# A nanobody against the UPF0234 protein A7sIIA15_00760

The nanobody covered a largely helical surface of A7sIIA15_00760, a UPF0234 protein from Actinomycetota. One helix ran through the site, acidic at its start and studded with alanines and methionines further along. It was flanked on one side by a helix end and loop, and on the other by exposed phenylalanines.

Target sequence: MAADASFDVTSKIDRMELDNAINQAIREIDTRFDFKNTGSKIELEGEKVLIEADTEERAKAALDVVKDKMIKRGVSLKHLDAGAPQLSGKIYKIAAPLKEGISTENAKKIAKLVRDEGPKSVKTQIQGDELRVTSKSRDDLQATMAMIKDGGWDFAVQFTNFR

Starting nanobody: QVQLQESGGGLVQAGGSLRLSCAASGNISSSSFFGWYRQAPGKEREFVAGILDKTVLFYADSVKGRFTISRDNAKNTVYLQMNSLKPEDTAVYYCAVLVVLRGRRGDYYRYWGQGTQVTVSS

Predicted structure:
């Protein structure tokens, strides 16, 4: 009996590309005239992006620069949970935690889509913060991958570990 | 209701390069799965390369490192860059797209182009 084909559904940040995006954003802030002498700062601190600026509008503008670089580097904005600017003393701050992994709740949503609307040969298995998708039919898997990609999720989805 | 037109085939010496194009018409999603297949005389059609998007790419072992698949969603076109061609690569090359159909569970269809001949001389 031929081995089943498979792929994994993940929600993982490419850390090299994220680092590159953040560094590009920092350099843009450092060189733009409208950020000069404003206290504007972008940092990647552990599992969050921290932005500081002298005004609410400038903090939002710096966040937009981060988002632009992430998009250009292929890092989904759904990994970024940016809050509203908060005033702390004289400085406006945005804390934007990074989100990774597929929660059990979200894995169940994907599994339900596959079970209810996917080809019958396709099975899913929750594996930690990932979802394994298998089938004896490679065409069924390709259709399922396309269906999952087009699912409109509010979390980032990537496909990997193709067999 | 989807039509595929391949182009770029021809005769090339071993070690040479060719670039195949596949223009798609009709109503297809940017999430559709495109593939290149090939069929040599007397043999079954075999998978060559596939693409869902820039980060989801597949290659048959026999072409890995030599062929590159890419996709231009604005032009609805898929490309196959074939480098370091070998006589064994001689075949009719077919473009295909897998389209998930609206409606009932698991319905999809694979549309095929008419094929383009690639001949690699020794």
């Amino acid at each position: 009996m031929a081995a089943d084909a498979s792929f994994d559904v993940t929600s993982k940040i490419d850390r090299m590309e994220l680092d590159n995006a953040i560094n590009q954003a920092i350099r843009e802030i450092d060189t733009r005239f409208d950020f000069k002498n404003t206290g504007s700062k972008i940092e990647l601190e552990g599992e969050k992006v921290l932005i500081e600026a002298d005004t609410e509008e400038r903090a939002k503008a710096a966040l937009d620069v981060v988002k632009d670089k992430m998009i250009k580097r292929g890092v989904s904005l759904k990994h970024l949970d940016a809050g509203a600017p908060q005033l702390s003393g004289k400085i406006y701050k945005i804390a934007a935690p990074l989100k990774e992994g597929i929660s059990t709740e979200n894995a169940k949503k994907i599994a339900k889509l596959v079970r209810d609307e996917g080809p019958k040969s396709v099975k899913t298995q929750i594996q930690g913060d990932e979802l394994r998708v298998t089938s004896k039919s490679r065409d069924d898997l390709q259709a399922t991958m396309a269906m999952i990609k087009d699912g409109g999720w509010d979390f980032a989805v990537q496909f990997t570990n193709f067999r | 209701q989807v039509q595929l037109q391949e182009s770029g085939g021809g005769l090339v010496q071993a070690g040479g390069s060719l670039r195949l194009s596949c223009a798609a018409s009709g109503n297809i999603s940017s999430s559709s799965f495109f593939g290149w297949y090939r069929q040599a005389p007397g043999k079954e059609r075999e998978f060559v390369a596939g693409i869902l998007d820039k980060t989801v790419l597949f290659y048959a072992d026999s072409v890995k490192g030599r062929f590159t698949i890419s996709r231009d969603n604005a032009k609805n076109t898929v490309y196959l860059q074939m480098n370091s061609l070998k006589p064994e690569d001689t075949a009719v090359y077919y473009c295909a797209v897998l389209v998930v159909l609206r409606g009932r569970r698991g319905d999809y269809y694979r549309y095929w182009g008419q094929g383009t001949q690639v001949t690699v001389s020794s």

Numbering is sequential along each chain rather than by an antibody scheme. All structures and binding changes here were computed, not observed in an experiment. Each round mutated the working design, the best so far, and was judged against it.

## The central helix and its flanks

Round 1 evaluated F58V/Y108L, which was predicted to hurt binding. In CDR2, F58 had rested against target M145 and F162, while Y108 in CDR3 lay over target D139, D140 and A143 and hydrogen-bonded to D140. The variant could not be placed reliably, and either loss might have been responsible.

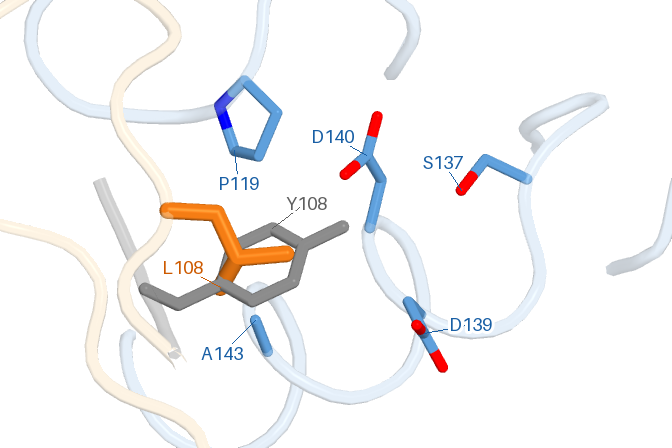
Y108L near target D139, D140 and A143, with the old side chain gray, the new one orange and target residues blue. Only one of the repeated predictions is pictured each time, with dashes for its possible hydrogen bonds; the discussion ignores those that don't recur across predictions.

In round 2, L98A/G106P severely undermined the modelled interaction and left the binding mode uncertain. Within CDR3, L98 had touched target A143, and G106 had made a backbone hydrogen bond with target E117. Alanine has less reach and proline lacks an amide hydrogen, so both were plausible culprits.

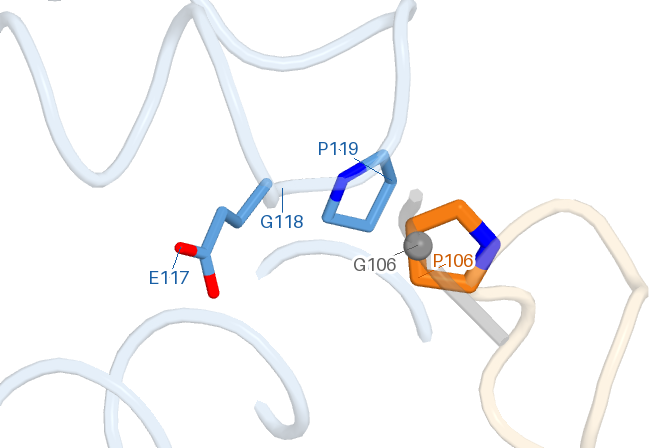
G106P laid onto the earlier pose, beside target E117, G118 and P119.

With L52W in place in round 3, predicted binding was far weaker. The CDR2 leucine had nestled among target M145, K149 and F159. No dependable complex emerged, but tryptophan was probably too bulky for that space.

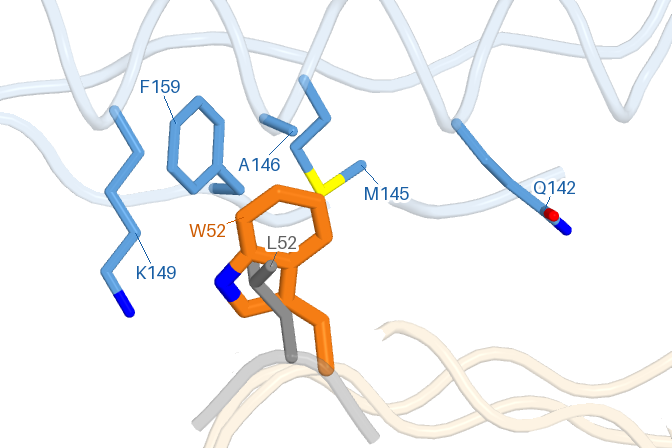
L52W among target M145, A146, K149 and F159.

As a result of Y108M in round 4, much predicted affinity was lost, again without a trustworthy placement. Like leucine, methionine cannot replace the tyrosine hydroxyl, which suggested that this position needed a polar partner for target D140.

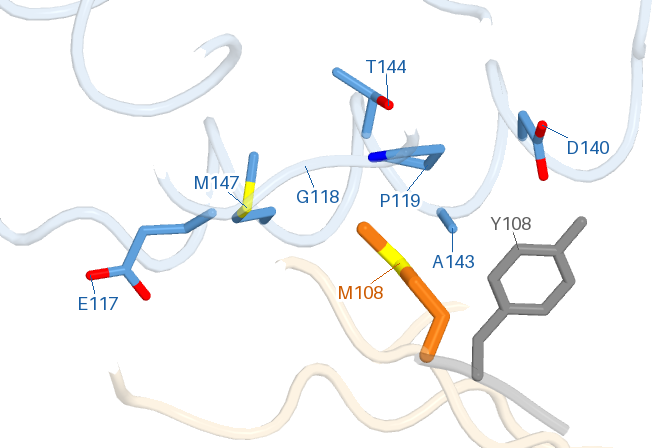
Y108M near target P119, D140 and A143.

Round 5 tested F58Y, which helped computed binding and entered the working design. The ring gave up target M145 but stayed against F162 and now hydrogen-bonded to Q142, a likely source of the gain. Elsewhere, binder R105 picked up a hydrogen bond to the backbone of target G118.

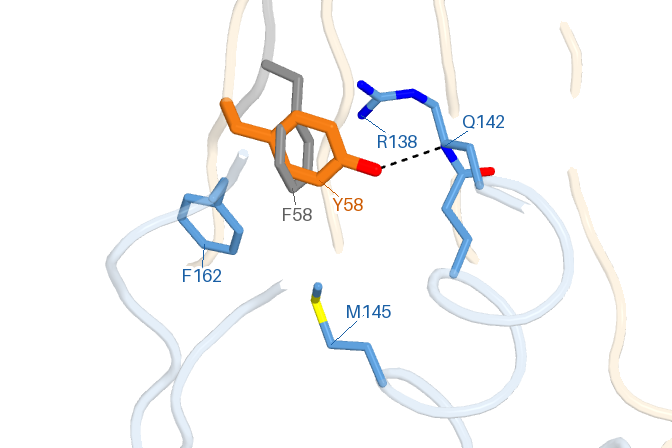
F58Y with target R138, Q142, M145 and F162.

In round 6, F33Q/L98V badly undermined the predicted interaction. F33 in CDR1 had lain against target Q142, and L98 against neighbouring A143. Both mutations removed nonpolar bulk over the helix, though without a credible model of the complex I could not apportion the damage.

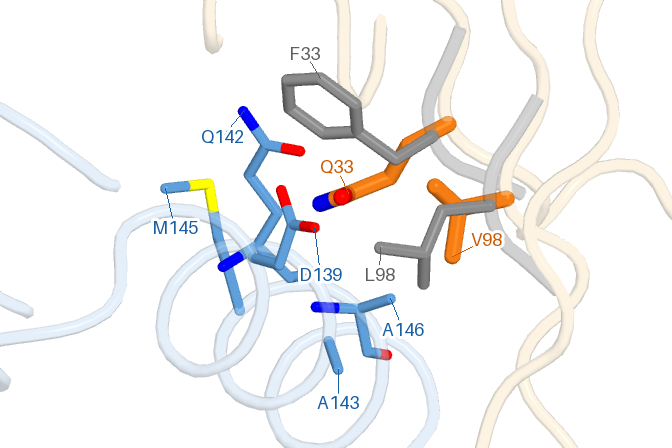
F33Q/L98V laid onto the earlier pose, by target Q142, A143 and A146.

With G106I in round 7, predicted binding was stronger, and the mutation was kept. Isoleucine preserved the backbone bond to target E117 and added contacts with G118, P119, A143 and M147, apparently filling a nonpolar space that glycine had left empty. Binder F33 also gained target M145 and A146, and framework F47 reached target R138, while binder L52 lost M145.

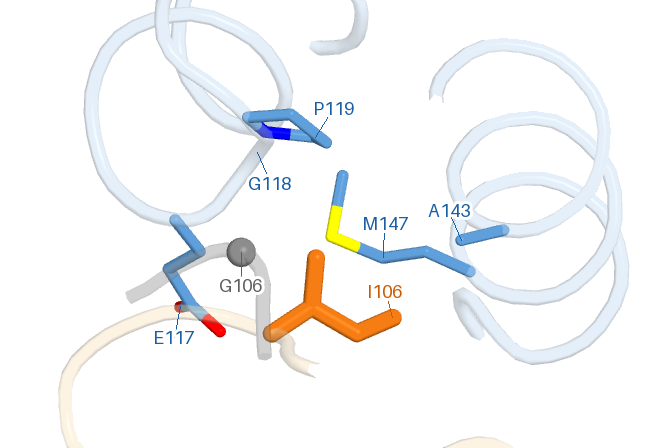
G106I among target E117, G118, P119, A143 and M147.

## The patch around methionine 145

As a result of V56E in round 8, predicted affinity fell. The CDR2 valine had sat against target M145, K149, F159 and F162. The nanobody now adopted a different pose, with the glutamate touching target S76 and K78 and hydrogen-bonding to S76 and the L77 backbone. A long, charged side chain presumably suited the original, mostly nonpolar patch poorly.

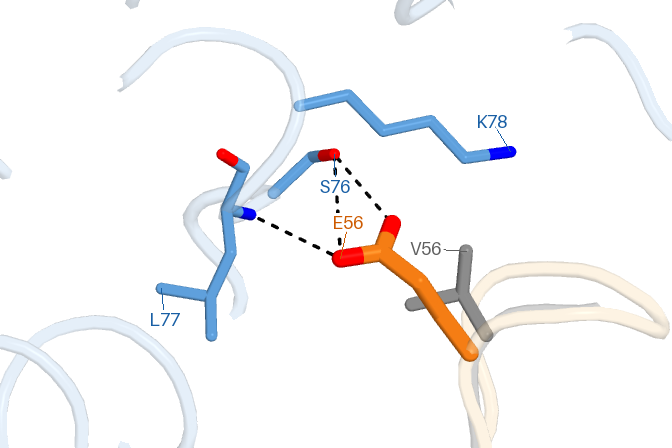
V56E by target S76, L77 and K78, with the old binder laid onto the new pose.

Round 9 evaluated F33Y, which hurt modelled binding. Tyrosine kept its contact with target Q142 and added a hydrogen bond to it, but lost M145 and A146. The bond evidently did not repay the lost nonpolar contact.

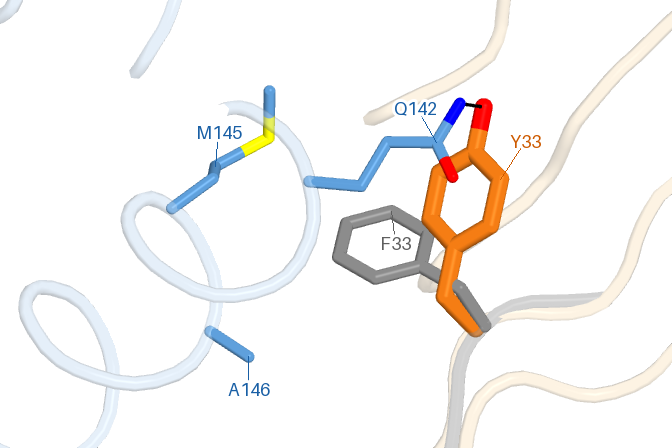
F33Y beside target Q142, M145 and A146.

In round 10, V56T/R110K reinforced the predicted interaction, and both mutations were carried forward. Threonine, similar in size to valine, stayed against target M145 and F159 and hydrogen-bonded to K149, though it lost F162. In CDR3, K110 retained the salt bridge to target D139 and lay against that residue, giving up the arginine's hydrogen bond to Q142. Binder F33 lost target A146. Neither mutation was tested alone, so the credit belonged to the pair.

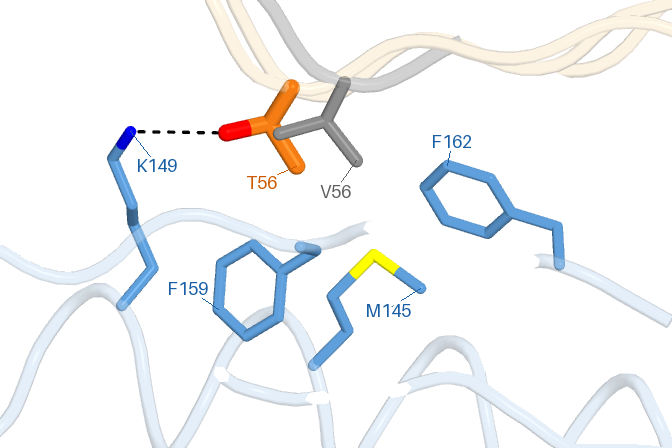
V56T with target M145, K149, F159 and F162.

## The loop beyond glutamate 117

With R105K in round 11, predicted binding was about the same, and arginine stayed. It had hydrogen-bonded from CDR3 to the backbone of target R115 and G118 and leaned on E117, whereas lysine only grazed D116 and E117. Binder I106 regained contact with target A143, perhaps compensating, or else the arginine's bonds were worth little.

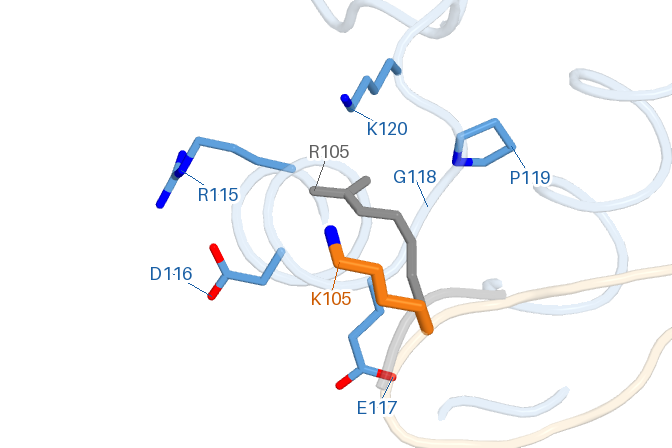
R105K along target R115, D116, E117 and G118.

As a result of G103D in round 12, predicted affinity dropped sharply, and no reliable complex was obtained. This CDR3 glycine had scarcely brushed target E117, so lost contacts did not explain it. Aspartate may have restricted the loop's conformation or been repelled by the acidic surface.

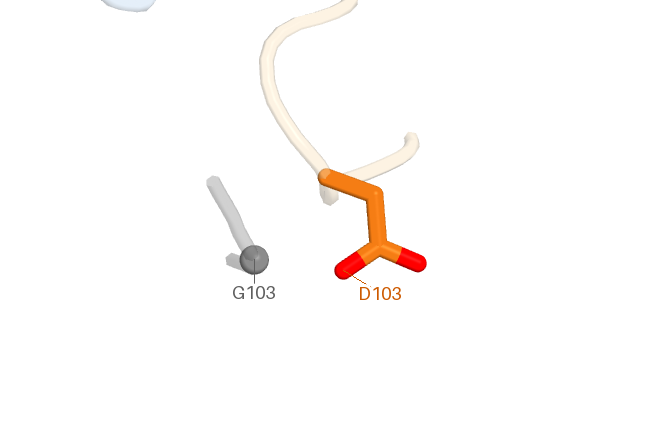
G103D laid onto the earlier pose, with no target residue close enough to be drawn.

Round 13 tested I106K, which was predicted to hurt binding. The backbone bond to target E117 and the contact with G118 survived, but P119 and M147 were lost, and the new charge sat close to target K120. Binder Y108 gained a bond to the backbone of target D140, while binder R105 lost its bond to G118. Poorer nonpolar contact and repulsion probably both mattered.

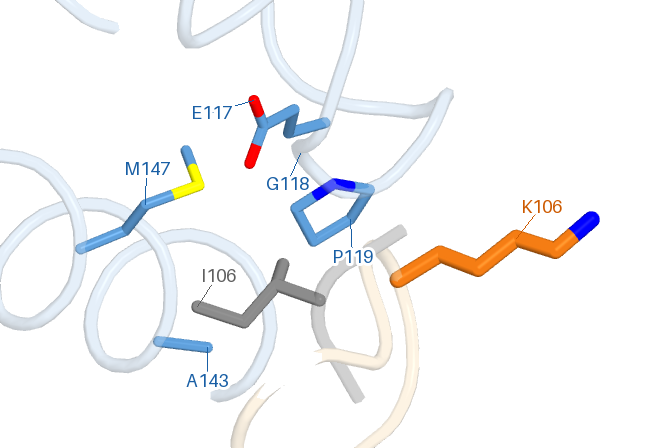
I106K among target E117, G118, P119, A143 and M147.

## The edges of the site

In round 14, T56Q undermined the computed interaction. Glutamine kept target F159 but lost M145 and the hydrogen bond to K149. Binder Y58 touched target M145 but no longer bonded to Q142, and binder R102 lost a salt bridge to target D150. As with glutamate, the longer side chain seemed a poor fit.

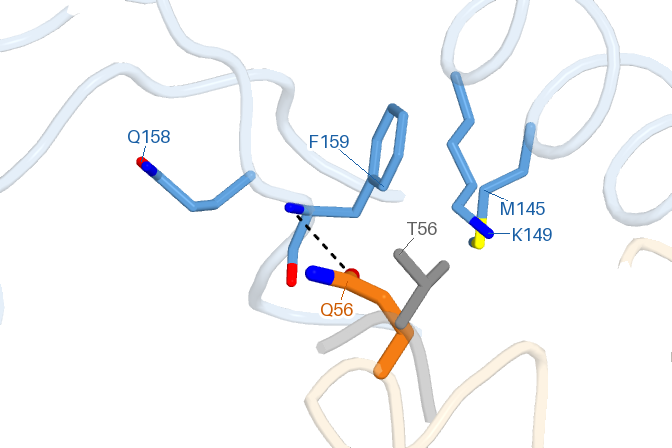
T56Q near target M145, K149 and F159.

With Y58D/Y108K in round 15, predicted binding was stronger, and the pair joined the working design. D58 exchanged the hydrogen bond to target Q142 for a salt bridge with R138, still touching F162. K108 lay over target D139, D140 and A143 as tyrosine had, now forming a salt bridge with D140. Binder L98 gained target Q142 and binder I106 gained A143, while binder R102 lost target D150. Charge pairing was the likely benefit, though neither mutation was isolated.

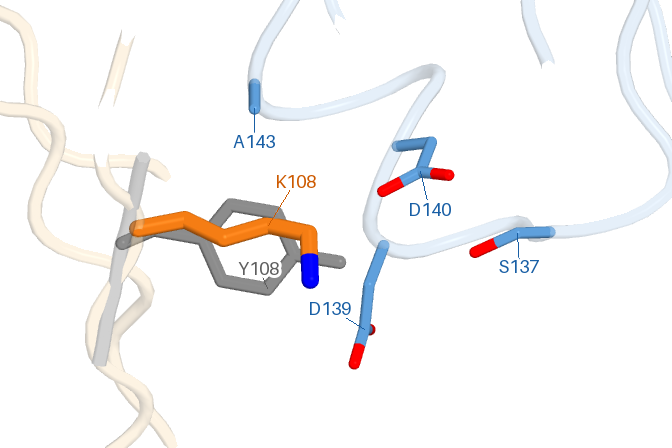
Y108K with target S137, D139, D140 and A143.

As a result of R105K, retried on this background in round 16, predicted affinity was essentially unchanged, and arginine again stayed. Lysine lay against target D116 and E117 and kept the backbone bond to G118, but not to R115. Binder V100 gained target A146, and binder R102 bonded to the backbone of target D150. Either basic residue seemed to serve.

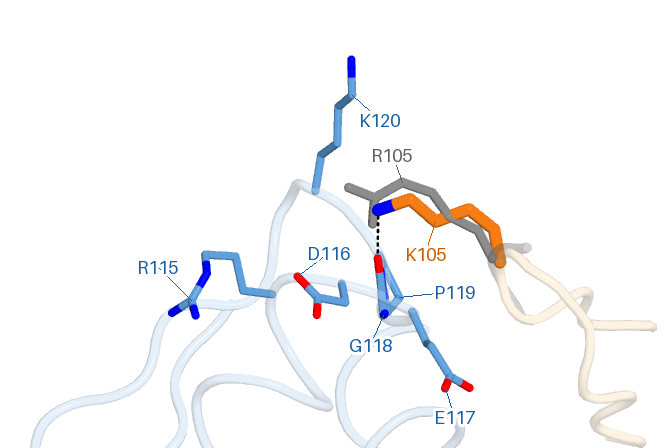
R105K on this background, beside target R115, D116, E117 and G118.

## What the surface wants

The best design came from round 15 and carried V56T/F58D/G106I/Y108K/R110K. It was predicted to bind far better than the starting nanobody, although its modelled interface was only moderately certain.

Final nanobody: QVQLQESGGGLVQAGGSLRLSCAASGNISSSSFFGWYRQAPGKEREFVAGILDKTTLDYADSVKGRFTISRDNAKNTVYLQMNSLKPEDTAVYYCAVLVVLRGRRIDKYKYWGQGTQVTVSS

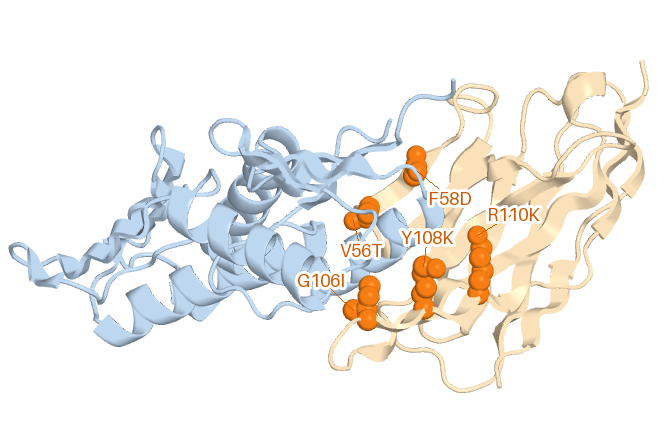
The final complex, target pale blue and nanobody pale orange, with side chains that differ from the start as orange spheres.

The predictions favored a nonpolar centre: binder F33, L52 and L98 over target Q142, A143, M145 and A146, and I106 against target P119 and M147, its backbone bonded to E117. Binder position 56 did best with a short, branched side chain beside target M145 and F159.

Around that centre, they favored complementary charges: binder D58 with target R138, K108 with target D140, and K110 with target D139. Binder D53 paired with target K149 but was never varied, and position 105 accepted arginine or lysine.

On the binder, the predictions argued against tryptophan at 52, added polarity at 33, long polar side chains at 56, aspartate at 103, lysine at 106 and purely nonpolar residues at 108. Proline at 106 and smaller residues at 98 also looked unpromising, though they were only tried alongside other mutations.